# A nanobody against a halobacterial mannose-1-phosphate guanylyltransferase

An arginine sits on one of the target's strands, with acidic side chains and a phenylalanine nearby. This site belongs to mannose-1-phosphate guanylyltransferase (GDP) from Halobacteria, and the sequence shown may be just one domain of it. The binder is a 118-residue nanobody. Every structure and outcome here is computed, and none is a laboratory measurement.

Target sequence: MTHVPITELLEELEATDAHHREALETESMTVEVGRYPSASAAPKNPHNEDELYYVLSGRGKLRVGDETHDIEGGDLVYVEPEMEHDFFAIEEEITVLIVFGSAVDPTSYGIRESAEHTSE

Starting nanobody: QVQLQESGGGLVQAGGSLRLSCAASGSTISTYDNGWYRQAPGKEREFVAAILPNGDTYYADSVKGRFTISRDNAKNTVYLQMNSLKPEDTAVYYCAVYDIGGSGEYYWGQGTQVTVSS

This is the structural model for those sequences.
Amino acid sequence: MTHVPITELLEELEATDAHHREALETESMTVEVGRYPSASAAPKNPHNEDELYYVLSGRGKLRVGDETHDIEGGDLVYVEPEMEHDFFAIEEEITVLIVFGSAVDPTSYGIRESAEHTSE
Amino acid sequence: QVQLQESGGGLVQAGGSLRLSCAASGSTISTYDNGWYRQAPGKEREFVAAILPNGDTYYADSVKGRFTISRDNAKNTVYLQMNSLKPEDTAVYYCAVYDIGGSGEYYWGQGTQVTVSS
């Protein structure tokens, strides 16, 4: 059984002034929590996974490739594999749930294959 | 290696104006995000304004309409025009350049003090 108290992880990050922590890892996905204070460093590490940000709190902007998006709590952002992205113009510290997923086409998911057909 | 030097801070009465300058050397800053941040005693450094390579500008809500960021590419210099100053604008102002060489790092000046008296 896997239960992760995200609010406790975020409190620990703030208390230790750390910016990222893995919350959960499986074969097909990694889940992290992150915090981006104003002017936080964001090392650019292109990755081959799909990435989702769910914004838990904060305000600022997110640049994805050539696009800029206003960011606030409750927003969901998808980042394609290998796409450059960064938070900037952060007015309130941004906290996020980050999900990295496998881009591998799932095969023979029993319920999925039998219940619905995917063209992809 | 980039070097950033702020100037133009000082003591000013509420309602007054100041113009901050950030002279850069060691890198051409116009191809990266440039910004101004500030830190008041006992507070975390906070975003004030940014200017992107394409010239787009962004401002914190607390300074919109009062502050203007600009850049002179020929002088490799970024400016912050601060009008209608308030006591809550009192802080050390830092200029910053973000992501030189794809680093994901902020590069900072030494800061210049702005004090707004009531």

Numbering runs sequentially along each chain and follows no antibody scheme. Each candidate carries one or two replacements in the binder and is compared with the parent, the best design up to that point.

## CDR2 and CDR3 at the target's strands

Problem: Binder Y58, in CDR2, rests against target K61, T68 and F88. What does Y58A do?

Solution: The candidate ranks far lower, and no reliable pose emerges. Alanine probably cannot cover the surface that the ring spans. Y58 stays.

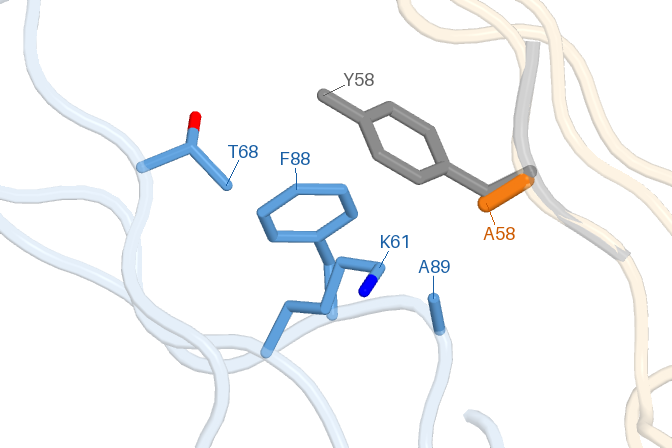
Y58A laid onto the parent's pose near target K61, T68 and F88, with the old side chain gray, the new one orange and target residues blue. Here and below, any dashes link polar atoms that lie close in one sampled model; the discussion ignores those that don't recur across predictions.

Problem: Binder I100, in CDR3, makes no consistent contact with the target. How does I100Y fare?

Solution: Predicted binding is improved, and this candidate becomes the parent. Y100 lies against target R63, E84, H85 and D86, makes a backbone hydrogen bond with K44, and hydrogen-bonds to the backbone of G65 and E84. A broad ring with a polar tip seems to suit this polar patch.

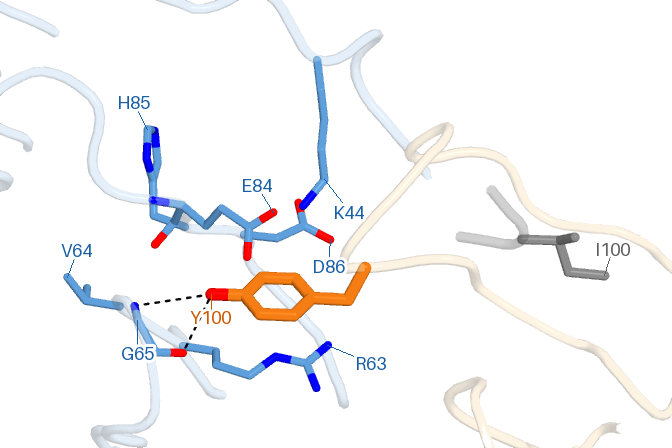
I100Y with the old binder laid onto the new pose, among target K44, R63, G65, E84, H85 and D86.

Problem: Binder Y100 now holds those contacts, while G104, also in CDR3, grazes target A41, A42 and K44. What follows from Y100E+G104I?

Solution: The pair ranks far worse, lacks a dependable pose and is dropped. Glutamate may be repelled by target E84 and D86, and isoleucine may crowd the loop, but their effects cannot be separated here.

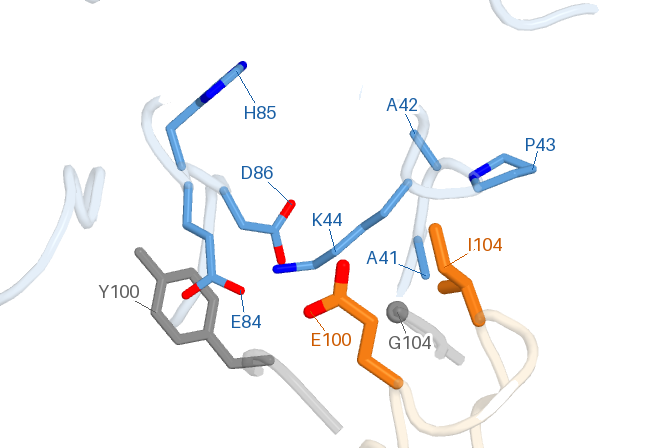
Y100E+G104I laid onto the parent's pose, near target A41, A42, K44, E84 and D86.

Problem: Target K61, which binder Y58 touches along with T68 and F88, is positively charged. How does Y58E compare?

Solution: Predicted binding is reduced, so tyrosine remains. E58 forms a salt bridge with target K61 and still touches F88, but loses T68. The charge pair apparently does not repay the loss of the ring's flat surface.

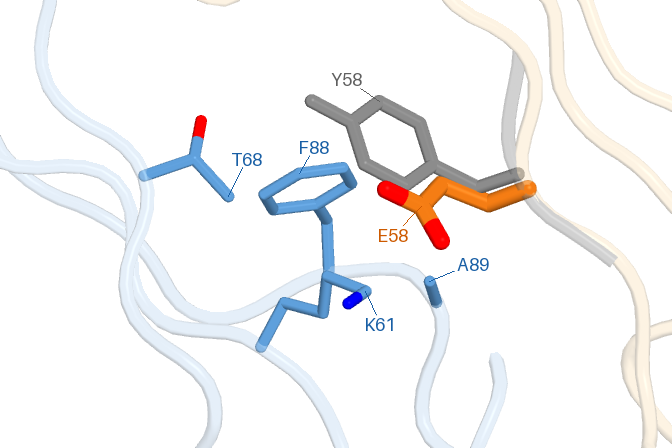
Y58E beside target K61, T68, F88 and A89.

## CDR3 and the target's loops

Problem: Binder G101 only brushes target K44 and E84. What happens with G101R?

Solution: It ranks lower and is set aside, although R101 forms salt bridges with target D66 and E84. The contacts do not explain this result. Exposed charge pairs often gain little, because both partners must shed water.

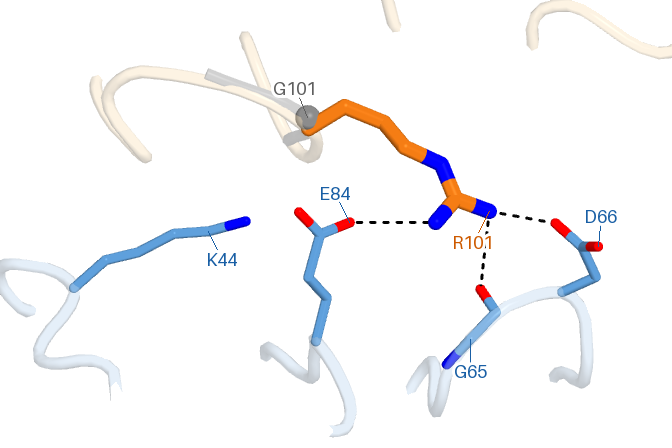
G101R near target K44, G65, D66 and E84.

Problem: Binder S103, in CDR3, lightly touches target K44. Does S103Q change the ranking?

Solution: Predicted binding is essentially unchanged, and the parent stands. Q103 merely skims target P43 and K44, so its extra length appears to find little to hold.

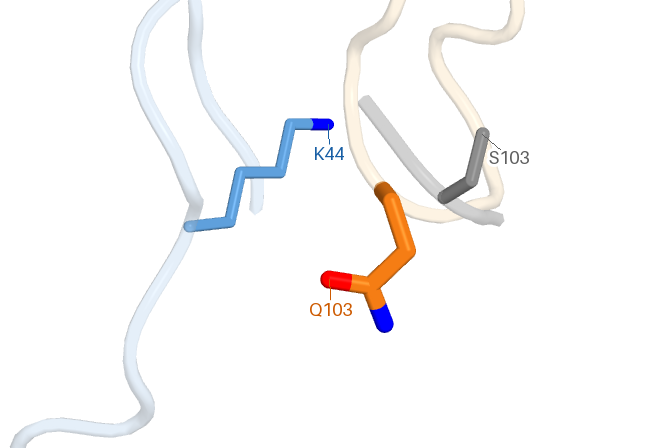
S103Q next to target K44.

Problem: Binder Y100 lies along target R63 and E84 to D86, with hydrogen bonds to K44, G65 and E84. Where does Y100L rank?

Solution: It ranks below the parent and is not kept. L100 still meets target R63 and D86, but the hydrogen bonds vanish, and binder Y98 loses its hold on D86. Nonpolar bulk alone seems insufficient.

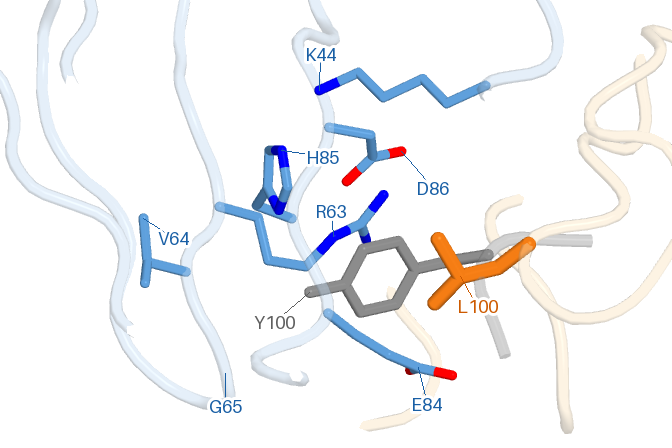
Y100L among target K44, R63, G65, E84, H85 and D86.

Problem: The same tyrosine touches both basic R63 and acidic D86 on the target. What about Y100R?

Solution: This replacement is predicted to impair binding, so Y100 stays. R100 keeps the hydrogen bonds to target K44 and G65 and gains a salt bridge with D86. However, it brings positive charge near R63 and gives up E84 and H85, while binder Y98 loses its hydrogen bond to D86. These costs probably outweigh the gain.

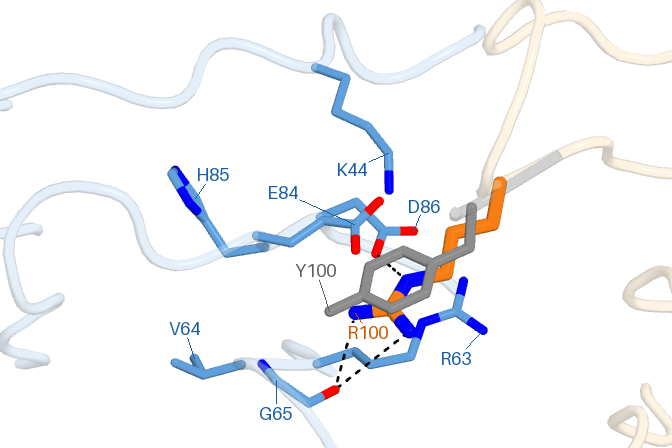
Y100R among target K44, R63, G65, E84, H85 and D86.

## Target R63, D86 and their surroundings

Problem: Binder D33, in CDR1, forms a salt bridge with target R63, and S103 grazes target K44. What comes of D33N+S103I?

Solution: Predicted binding is sharply reduced, no trustworthy pose is found, and the pair is discarded. Neutralizing the partner of R63 is a plausible cause, though neither replacement is tested alone.

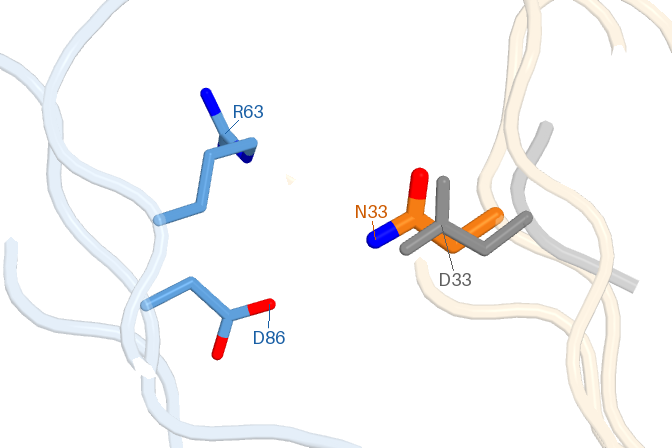
D33N near target R63 and D86.

Problem: Binder Y98, in CDR3, contacts target A41 and D86 and hydrogen-bonds to the latter. How does Y98H do?

Solution: It ranks about level with the parent, which is retained. H98 makes only glancing contact with target R63 and D86, suggesting that the tyrosine's hydrogen bond is dispensable.

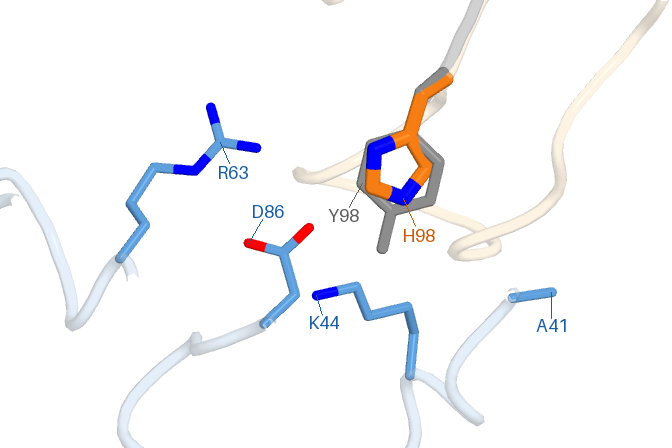
Y98H near target A41, K44, R63 and D86.

Problem: Binder Y100 reaches target K44 and R63 as well as E84 and D86. What is the effect of Y100D?

Solution: The candidate ranks far worse and is rejected, with its placement on the target uncertain. Aspartate likely falls short of the ring's contacts while adding negative charge beside the target's acids.

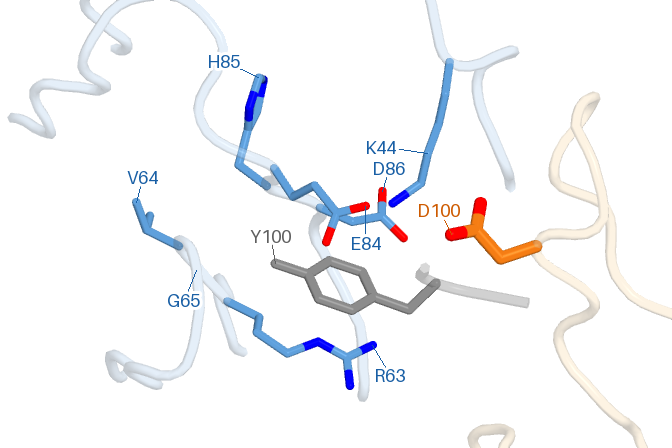
Y100D laid onto the parent's pose, among target K44, R63, E84, H85 and D86.

Problem: Binder Y98 still touches target A41 and hydrogen-bonds to D86. How does Y98E compare?

Solution: Predicted binding falls steeply and no credible pose remains, so the parent is kept. Since histidine is tolerated, repulsion from target D86 is a likelier cause than the loss of tyrosine itself.

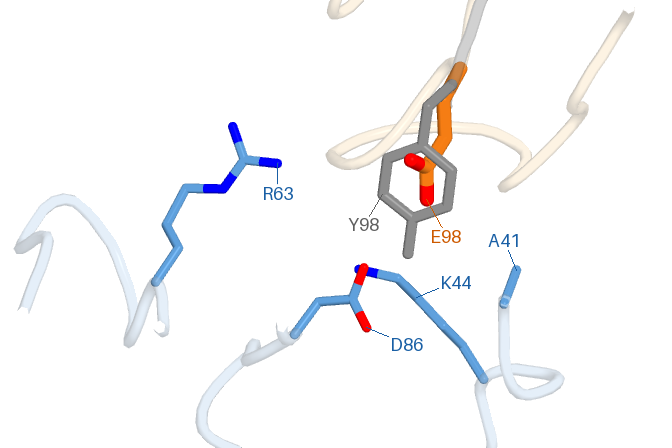
Y98E laid onto the parent's pose, near target A41, K44, R63 and D86.

Problem: Binder Y58 covers target K61, T68 and F88, while Y106, in CDR3, lies along target A39, S40 and A41. What does Y58R+Y106F do?

Solution: It ranks much lower, yields no reliable pose and goes no further. Arginine beside target K61 is a reasonable suspect, given the other results at position 58, but removing the Y106 hydroxyl may also contribute.

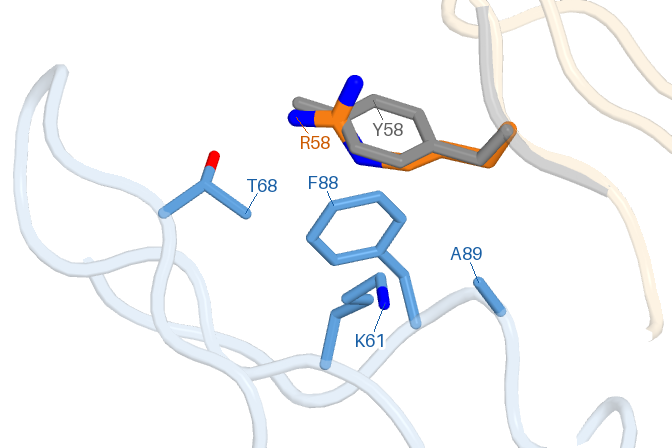
Y58R laid onto the parent's pose, near target K61, T68, F88 and A89.

Problem: Binder Y100 spans target R63 and E84 to D86 and bonds to the nearby backbone. What happens with Y100V?

Solution: Predicted binding is reduced, and tyrosine is retained. Like the original isoleucine, V100 has no persistent target contact. These branched, nonpolar side chains seem unable to reach across the patch.

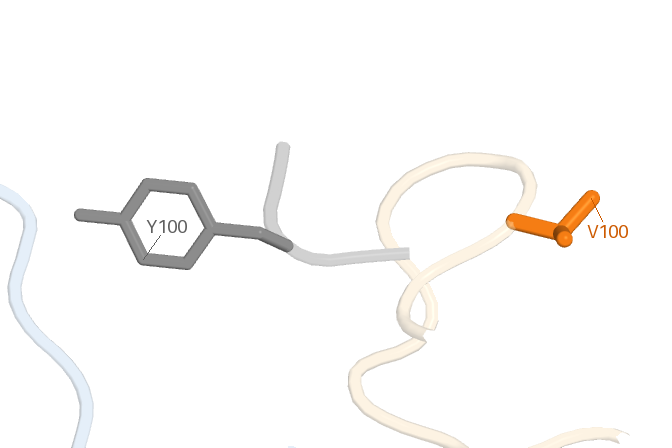
Y100V with the old binder laid onto the new pose, with no target residue close enough to draw.

Problem: Binder Y98 contacts target A41 and D86, and G101 brushes target K44 and E84. How does Y98K+G101Y fare?

Solution: The pair is predicted to improve binding and becomes the new parent. K98 forms a salt bridge with target D86, despite sitting near positively charged R63. Y101 hydrogen-bonds to target D66 and leans against E84, and binder framework residue R45 gains contact with target A39. Charge pairing and added ring surface may both help, but neither replacement can be credited alone.

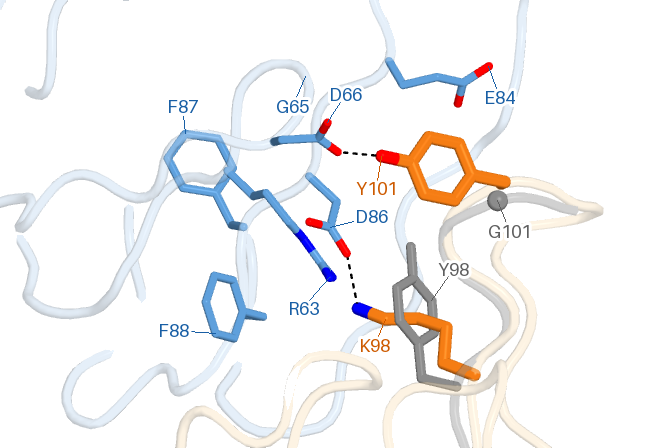
Y98K+G101Y near target R63, G65, D66, E84 and D86.

## Positions across the three CDRs

Problem: In this parent, binder S103 skims target A42 and K44. What does S103T do?

Solution: The ranking is about the same, so serine stays. T103 shows a backbone-to-backbone hydrogen bond with target K44, which does not directly involve the side chain and apparently adds little.

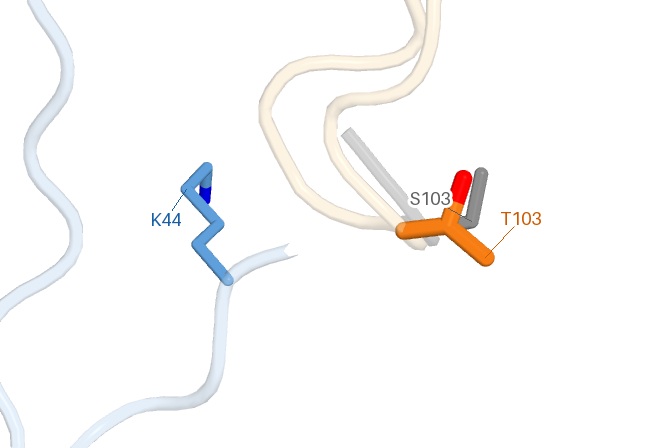
S103T next to target K44.

Problem: Binder Y59, in CDR2, makes faint contact with target E91. Where does Y59E rank?

Solution: Predicted binding is largely unchanged, and the parent carries on. E59 touches target E91 just as faintly, probably too little for the matching charges to matter.

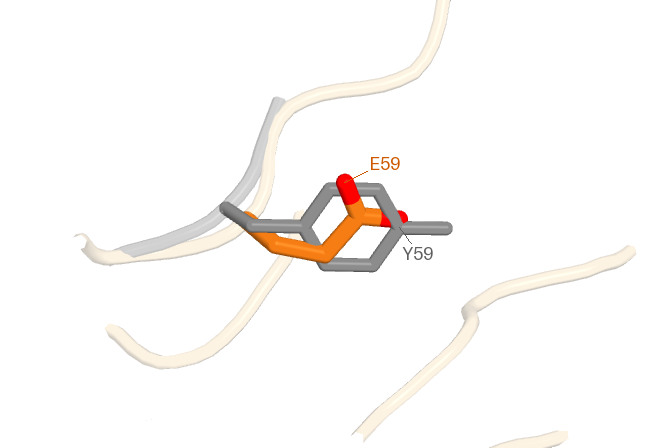
Y59E, with no target residue close enough to draw.

Problem: Binder T31, in CDR1, has no lasting contact with the target. What follows from T31N?

Solution: It ranks alongside the parent and is not adopted. N31 also fails to engage the target, as might be expected when one small polar residue replaces another outside the contact area.

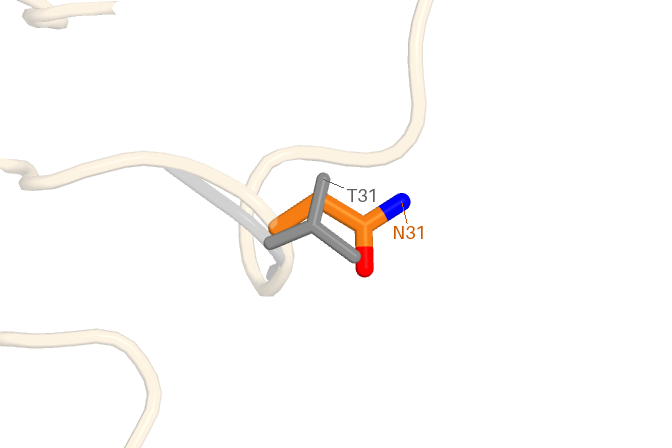
T31N, with no target residue close enough to draw.

Problem: Binder S103 still grazes target A42 and K44. How does S103A compare?

Solution: Predicted binding holds about steady, leaving the parent in place. A103 just brushes target K44. Binder K98 moves clear of target R63 and hydrogen-bonds to the S40 backbone, and binder G104 gains a backbone bond with target A42. Meanwhile binder R45 and Y106 lose contact with target A39 and A41, respectively. These shifts may cancel, and the serine hydroxyl appears unnecessary.

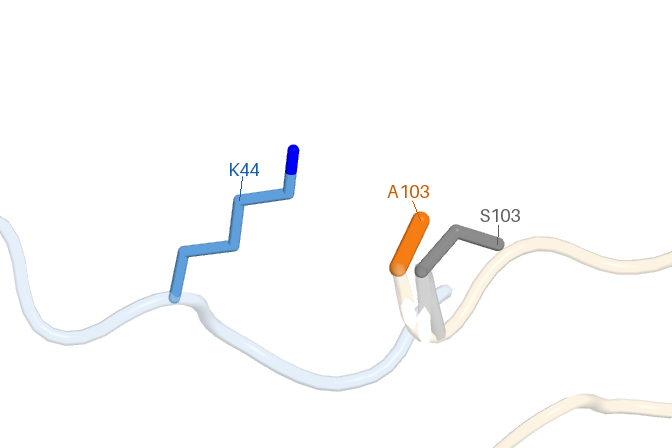
S103A next to target K44.

## The whole interface

The best design overall carries Y98K+I100Y+G101Y. It ranks far better than the starting nanobody, though its predicted interface is only moderately confident.

Final nanobody: QVQLQESGGGLVQAGGSLRLSCAASGSTISTYDNGWYRQAPGKEREFVAAILPNGDTYYADSVKGRFTISRDNAKNTVYLQMNSLKPEDTAVYYCAVKDYYGSGEYYWGQGTQVTVSS

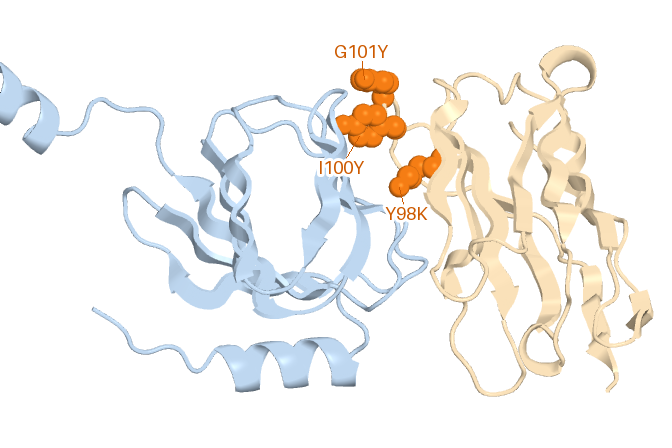
The final complex, with the target pale blue, the binder pale orange and the side chains that differ from the start as orange spheres.

The predictions favor tyrosine at two binder positions above all. Y58 covers target K61, T68 and F88, while Y100 spans target R63 and E84 to D86 and hydrogen-bonds to the adjacent backbone. Every alternative tried at either position ranks lower. Beside them, the predictions favor the combination of K98, paired with target D86, and Y101, against target D66 and E84.

Binder D33 is probably worth keeping for its salt bridge with target R63. Other modelled contacts are not tested individually: binder Y37, R45 and W108 meet target A39, binder Y106 meets S40 and A41, binder F47 and L52 meet A89 and F88, and binder D61 pairs with target R59. Binder positions 31, 59 and 103 tolerate the single replacements tried.

The predictions argue against acidic residues at binder positions 98 and 100, near target D86, and against shrinking either Y58 or Y100. A new salt bridge is no guarantee either, as E58, R100 and R101 each form at least one yet rank lower. What the predictions favor on this target is broad aromatic contact with well-placed hydrogen bonds, and charges that suit all their neighbours.